# Editing a nanobody against a Streptomyces TfoX/Sxy family protein

The target was a TfoX/Sxy family protein from Streptomyces, possibly a single domain of it.

Target sequence: MTPDELFDRVADKLTPLEVSTGKLFGKRALKVHGKAFACLKGDYLAFKLGEGTPAHTKALALPGSELFDASGKNQPFKDWVAVPQTHADQWLRLSKTALKTLTP

Starting nanobody, numbered sequentially along the chain: QVQLQESGGGLVQAGGSLRLSCKASGIILSLRIVTWYRQAPGKERELVALITPNNYTATVDSVKGRFTISRDNVQNTVYLEMNNLKPEDTAVYYCNARGPRSEVQYWGQGTQVTVSS

Computed backbone of the complex, before any changes:
Amino acid sequence: MTPDELFDRVADKLTPLEVSTGKLFGKRALKVHGKAFACLKGDYLAFKLGEGTPAHTKALALPGSELFDASGKNQPFKDWVAVPQTHADQWLRLSKTALKTLTP
Amino acid sequence: QVQLQESGGGLVQAGGSLRLSCKASGIILSLRIVTWYRQAPGKERELVALITPNNYTATVDSVKGRFTISRDNVQNTVYLEMNNLKPEDTAVYYCNARGPRSEVQYWGQGTQVTVSS
Repeated sequence: MTPDELFDRVADKLTPLEVSTGKLFGKRALKVHGKAFACLKGDYLAFKLGEGTPAHTKALALPGSELFDASGKNQPFKDWVAVPQTHADQWLRLSKTALKTLTP
Repeated sequence: QVQLQESGGGLVQAGGSLRLSCKASGIILSLRIVTWYRQAPGKERELVALITPNNYTATVDSVKGRFTISRDNVQNTVYLEMNNLKPEDTAVYYCNARGPRSEVQYWGQGTQVTVSS
């Protein structure tokens, strides 16, 4: 499956939680009430997990994961973790975790 | 020819301190995410701490405030400074290195840490 197809599946399953698709930095994103919490860049889905949280540390330890460098200029956002498509089976769970950071 | 060599383990009394080292040859640790794991007998290997090429560091909640990860780029070595050690910290500690966008991982052989009560 392509990264876009995998993204679409995650977005569809999150519709009951008032999640919509949109753009962040010109890239496809998952949003709730206008706030982005996941962003598709190439074959990576990045998640706003919060600097220093258990979910952030665990996601960053997944092989292939990195801090989210949206611009490609080696200036990553420290509160986001980009997780490769090889771990797409975790993308829905990580999306829900990131969503919770915006909906206390 | 890639080698990670852990050292600095041993027996220590509860409340004591140890500094583990992970020295690399054949790869440059400052270009990689370097992670410390530990495994106690009969338990699954668990994440302890990590450091990224851009100097982001994190530790898991169970060791937060007690363990510190750092890197010496000249010596090509990553450290785990462990303070206020507890018997539950007893485990074999492993160093892992990988590129930020790479699935390829390198593992050390491990160093034993034993914390007596």

Every structure and every effect of an edit described here was computed, not measured.

## CDR2 and the target's helix

With Leu50Tyr, the nanobody was predicted to rank far below its parent, the starting design, as a binder. Leu50, in CDR2, had rested against Leu60 and Ala61 on a target helix. The mutant had no reliable pose, so its contacts could not be read, but a rigid aromatic ring may fit poorly where leucine sat.

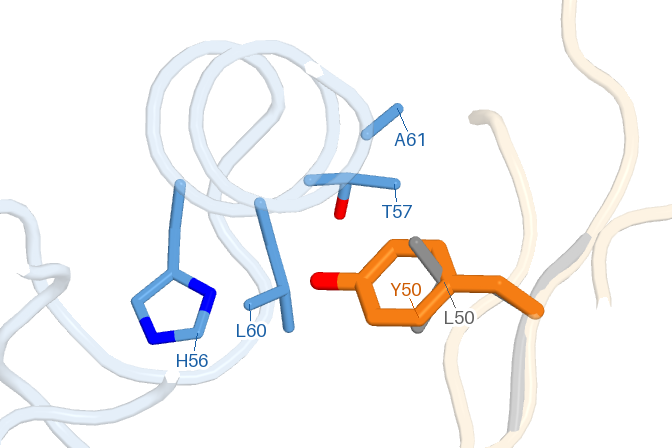
Leu50Tyr overlaid on the parent's pose near target His56, Thr57, Leu60 and Ala61, with the old side chain in gray, the new one in orange and target residues in blue. The close-ups each come from a single predicted structure, whose polar contacts are dashed; the text goes by what most predictions agree on, which may be fewer bonds.

Relative to the parent, Tyr56Asn made the predicted interaction much weaker. This CDR2 tyrosine had lain against the target's Glu51, His56, Leu60 and Leu67, with hydrogen bonds to that histidine and to the backbone of target Gly52. The mutant could not be placed with confidence. A polar amide was probably a poor partner for the leucine-rich patch.

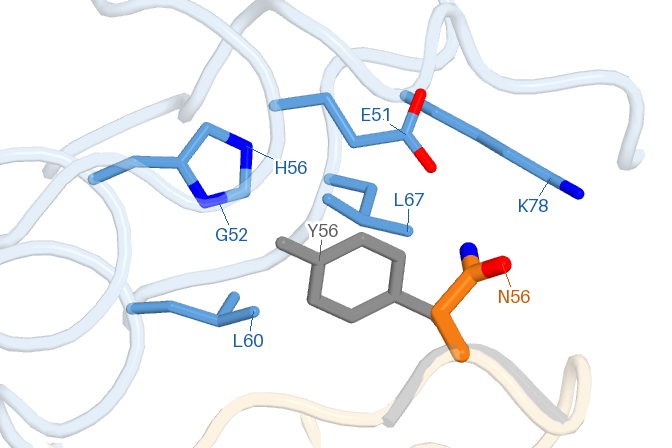
Tyr56Asn overlaid on the parent's pose, with target Glu51, Gly52, His56, Leu60 and Leu67.

Carrying Asn54Tyr, the modelled complex appeared about as stable as the parent's. Asn54, also in CDR2, had only grazed the target's Leu67 and Pro76. Tyrosine leaned on target Pro76 and Asn74 and hydrogen-bonded to the latter, but these loop contacts brought no clear benefit, and the edit was not kept.

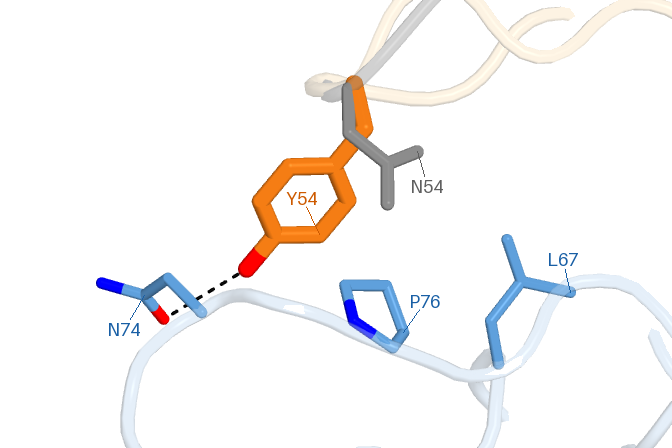
Asn54Tyr beside target Leu67, Asn74 and Pro76.

After Leu50Asn, the binder showed a large loss in predicted affinity and had no dependable pose. Asparagine resembles leucine in shape but is polar, which suggested that the contact with target Leu60 and Ala61 relied on a hydrophobic surface as well as a good fit.

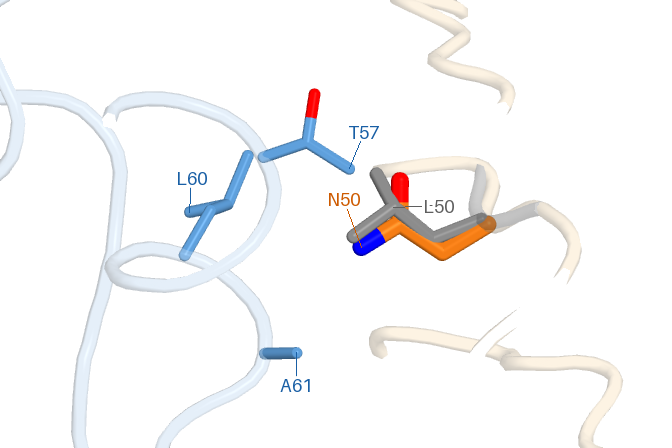
Leu50Asn overlaid on the parent's pose, with target Thr57, Leu60 and Ala61.

## Position 105 in CDR3, positions 56 and 58 in CDR2

Taken on its own, Gln105Glu appeared neutral for predicted binding. Both side chains rested on the target's Pro63, a contact apparently indifferent to the added charge. Elsewhere, the binder's Lys64 gained a hydrogen bond to the backbone of target Gly52, with no evident payoff. The parent stayed as it was.

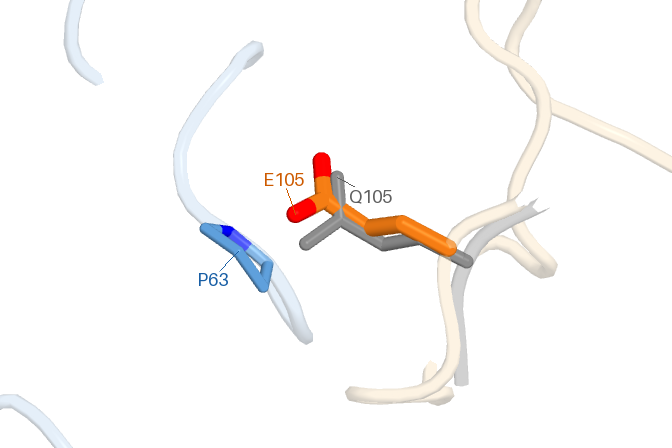
Gln105Glu next to target Pro63.

The next edit was Tyr56Gln, and the binder's predicted hold on the target became far looser. No trustworthy pose emerged to show what replaced the tyrosine's packing and hydrogen bonds. Glutamine reaches farther than asparagine, yet it also fared badly, hinting that polarity was the trouble beside target Leu60 and Leu67.

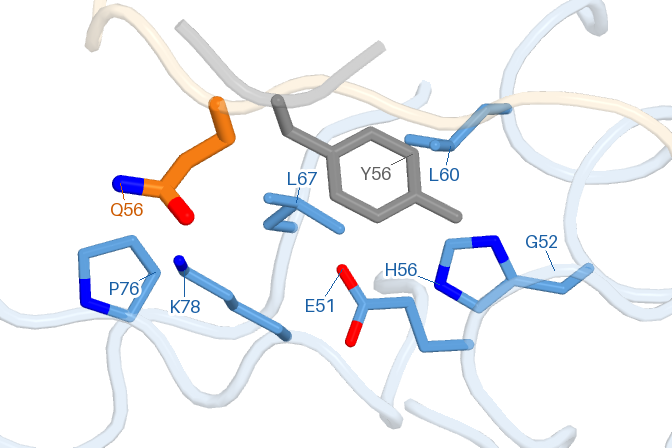
Tyr56Gln with target Glu51, Gly52, His56, Leu60 and Leu67.

With Ala58Gly, the nanobody likely ranked above the parent in predicted binding. The alanine's methyl group had pressed on Thr57 in the target's helix, whereas glycine hardly met it, and the binder's Asp61 now touched target Pro54. Removing the methyl may have let CDR2 settle more comfortably against the helix. This mutant became the parent.

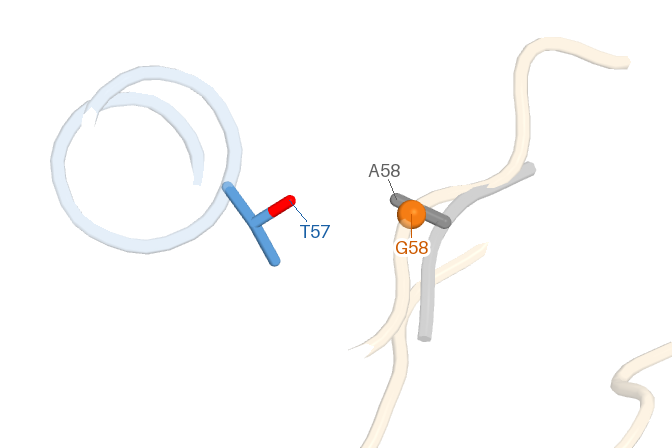
Ala58Gly facing target Thr57.

Relative to that new parent, Gly58Ser weakened the modelled interaction. Serine restored contact with target Thr57 and even hydrogen-bonded to it, but the binder's Asp61 lost its contact with target Pro54. Room at this position seemed to be worth more than an extra hydrogen bond, and glycine stayed.

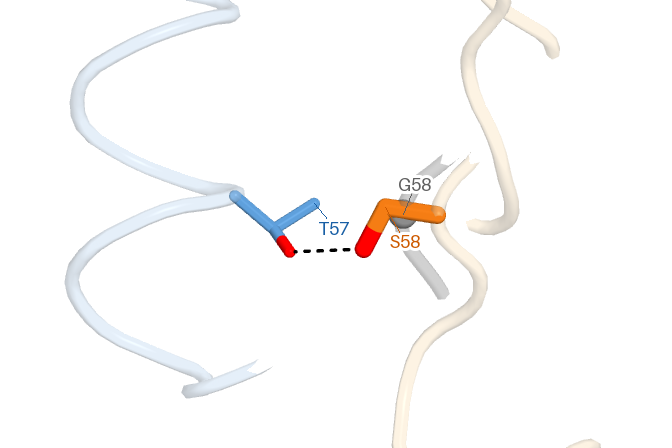
Gly58Ser facing target Thr57.

## Around the target's Glu66 and the helix face

Carrying Arg101Leu, the predicted complex appeared much less stable than the parent's. Arg101, in CDR3, had lain against the target's strand residues Tyr44 and Glu66 and formed a salt bridge with the glutamate. Leucine still touched both but could not pair with the charge, making the lost salt bridge the likely cause.

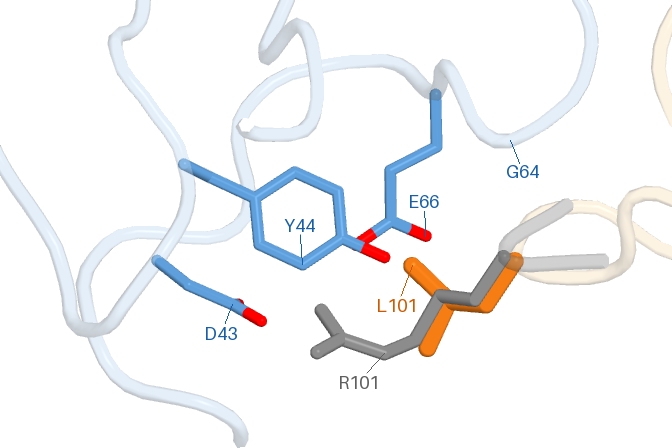
Arg101Leu with target Asp43, Tyr44, Gly64 and Glu66.

After Leu50Arg, the binder was expected to have far lower affinity than the parent. In that parent, Leu50 contacted target Thr57 as well as Leu60 and Ala61, while the mutant's pose was too uncertain to interpret. A long, charged side chain presumably suited this mostly nonpolar helix face poorly, with no acidic partner among those three residues.

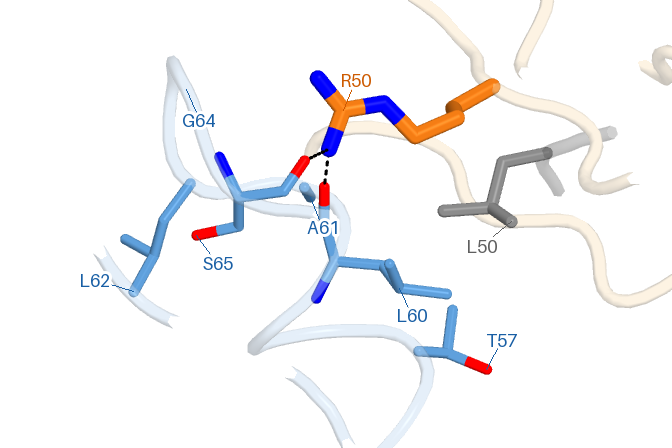
Leu50Arg with target Thr57, Leu60, Ala61 and the neighboring loop.

Taken on its own, Pro100Ile appeared to disfavor binding in the prediction. The CDR3 proline had only skimmed the target's Gly64, Ser65 and Glu66, and isoleucine made fuller contact with the glutamate. The contacts did not explain the loss, though proline's constrained backbone may have helped hold the loop in shape.

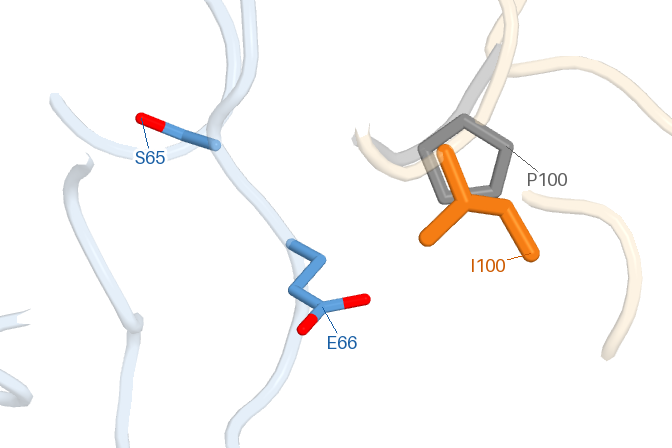
Pro100Ile beside target Ser65 and Glu66.

Then came Thr52Arg, which loosened the binder's predicted hold. Thr52, in CDR2, had been in faint contact with target Leu60 and Leu67. Arginine lay against that Leu67, while the binder's Tyr56 lost its own contact with it. The edit seemed to trade an aromatic contact for a charged neighbor, a poor exchange on a hydrophobic patch.

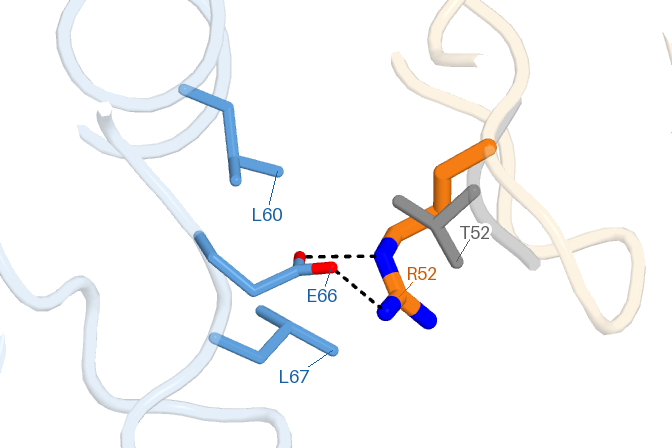
Thr52Arg with target Leu60, Glu66 and Leu67.

With Gly58His, the nanobody was predicted to fall far below the parent as a binder. Glycine had left target Thr57 almost untouched, and the histidine mutant had no credible pose. Together with the alanine and serine results, this suggested that side-chain bulk was unwelcome so close to the helix.

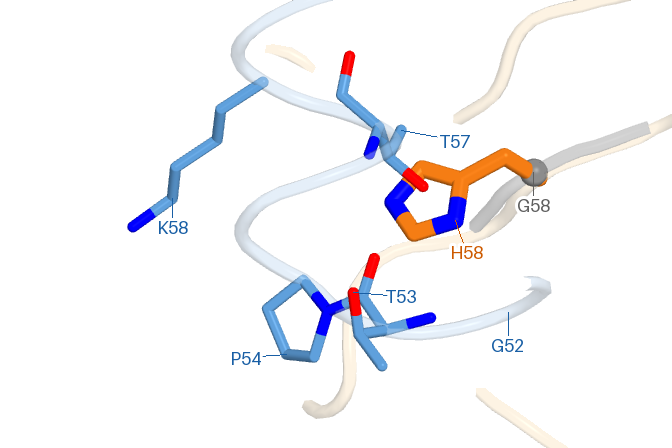
Gly58His overlaid on the parent's pose, with target Gly52, Thr53, Pro54, Thr57 and Lys58.

## The target's Pro63 loop and its flanks

Relative to the parent, Arg98His strengthened the predicted interaction. The CDR3 arginine had touched target Pro63 and hydrogen-bonded to the backbone of target Leu60, Leu62 and Ser65. Histidine kept the bond to Leu60, gave up the other two, added one to the backbone of target Gly64, and nestled against the target's Pro63, Gly64 and Ser65.

Nearby, the binder's Ile33 in CDR1 gained contact with target Leu60. Its framework Leu47 lost contact with target Lys58 and Ala61, and its Asp61 no longer touched target Pro54. The compact ring may have fitted the loop closely enough to outweigh those losses. The mutant, now carrying Ala58Gly/Arg98His, became the parent.

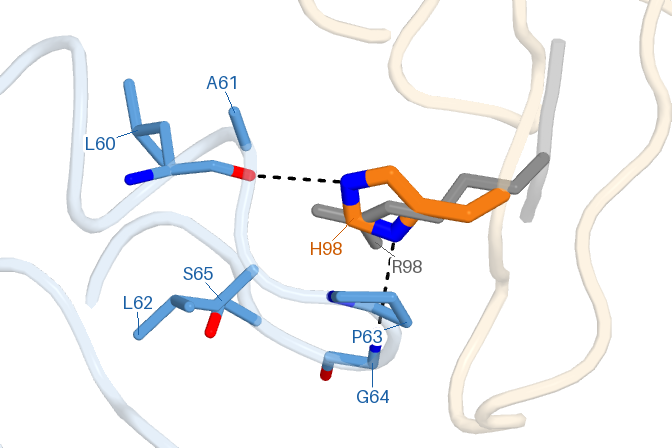
Arg98His against the target stretch from Leu60 to Ser65.

Carrying Arg101Tyr, the computed complex appeared less stable than this parent's. The salt bridge to target Glu66 gave way to a hydrogen bond from the binder's backbone. The binder's Leu47 regained target Lys58, and its Lys64 bonded to the backbone of target Gly52, but these gains did not compensate. As with leucine, the missing positive charge was the likely problem.

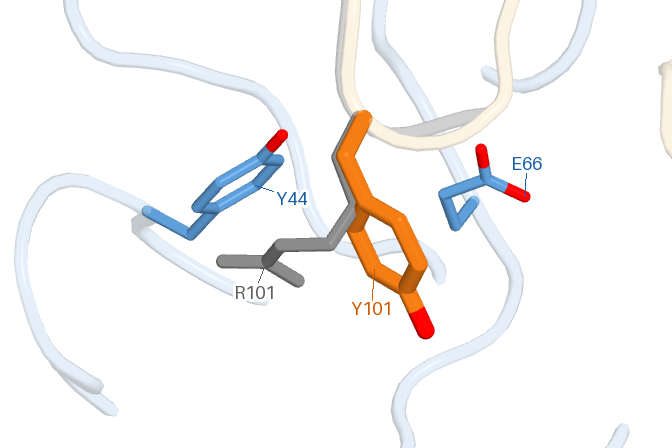
Arg101Tyr with target Tyr44 and Glu66.

After Leu50Ser, predicted affinity dropped far below the parent's. Where leucine had covered target Thr57, Leu60 and Ala61, the small, polar serine only brushed Thr57. The binder's Tyr56 also lost its hydrogen bond to the target's His56. With larger, smaller and similarly sized replacements all faring badly, leucine appeared to supply both the shape and the nonpolar surface this site favored.

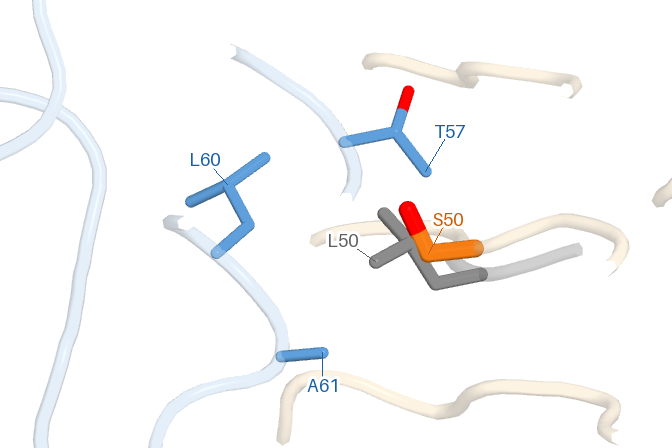
Leu50Ser with target Thr57, Leu60 and Ala61.

Taken on its own, Tyr56Val appeared to favor binding in the model. Valine gave up both of the tyrosine's hydrogen bonds and its packing against target His56 and Leu60. It kept target Glu51 and Leu67 and added target Lys78, while the binder's Thr52 closed in on target Leu60 and its Asn54 on target Leu67.

A compact hydrophobic residue may have let the neighboring CDR2 residues sit closer. The ring and its hydrogen bonds were evidently dispensable here, and nonpolar surface looked like the feature that asparagine and glutamine had lacked, although those were tried on an earlier parent. The edit was kept.

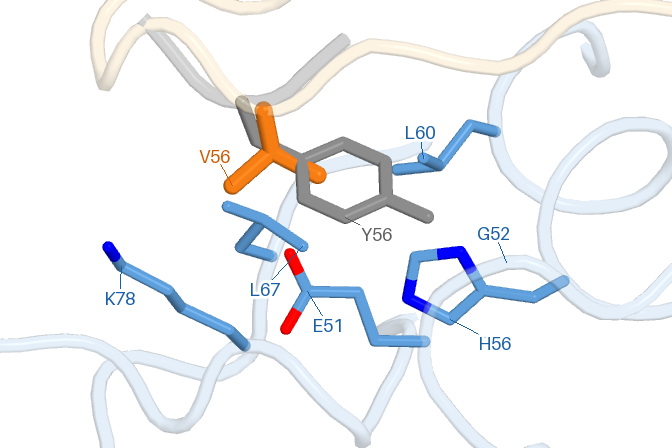
Tyr56Val with target Glu51, Gly52, His56, Leu60, Leu67 and Lys78.

## The whole interface

The best design carried Tyr56Val/Ala58Gly/Arg98His. It was predicted to bind far better than the starting nanobody, and its interface was modelled with confidence.

Final sequence: QVQLQESGGGLVQAGGSLRLSCKASGIILSLRIVTWYRQAPGKERELVALITPNNVTGTVDSVKGRFTISRDNVQNTVYLEMNNLKPEDTAVYYCNAHGPRSEVQYWGQGTQVTVSS

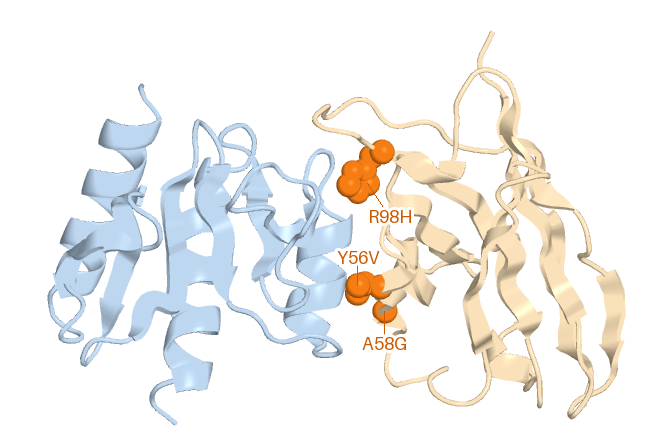
The final complex, with the target in pale blue, the binder in pale orange and the side chains that differ from the start as orange spheres.

On the CDR2 side, the predictions favored close, nonpolar packing. That meant leucine at binder position 50 against target Thr57, Leu60 and Ala61, and a hydrophobic residue at binder position 56 beside target Leu67, where valine did best. Glycine at binder position 58 left room for the helix, and threonine was preferred to arginine at binder position 52.

In CDR3, the predictions favored histidine at 98 against the target's Pro63 loop, proline at 100, and a positive charge at 101, supplied by arginine, to pair with target Glu66. The binder's Ser102 and Glu103 also hydrogen-bonded to target Gly64 and Thr86 respectively, but were never varied. Binder positions 54 and 105 each tolerated the one edit tried.

The changes to avoid, by these predictions, were polar or bulky replacements for the binder's Leu50, amides at its position 56, added bulk at 58 and loss of the charge at 101. Extra hydrogen bonds did not reliably help: all three retained edits made a side chain smaller, suggesting that this target rewarded a snug fit over a longer reach.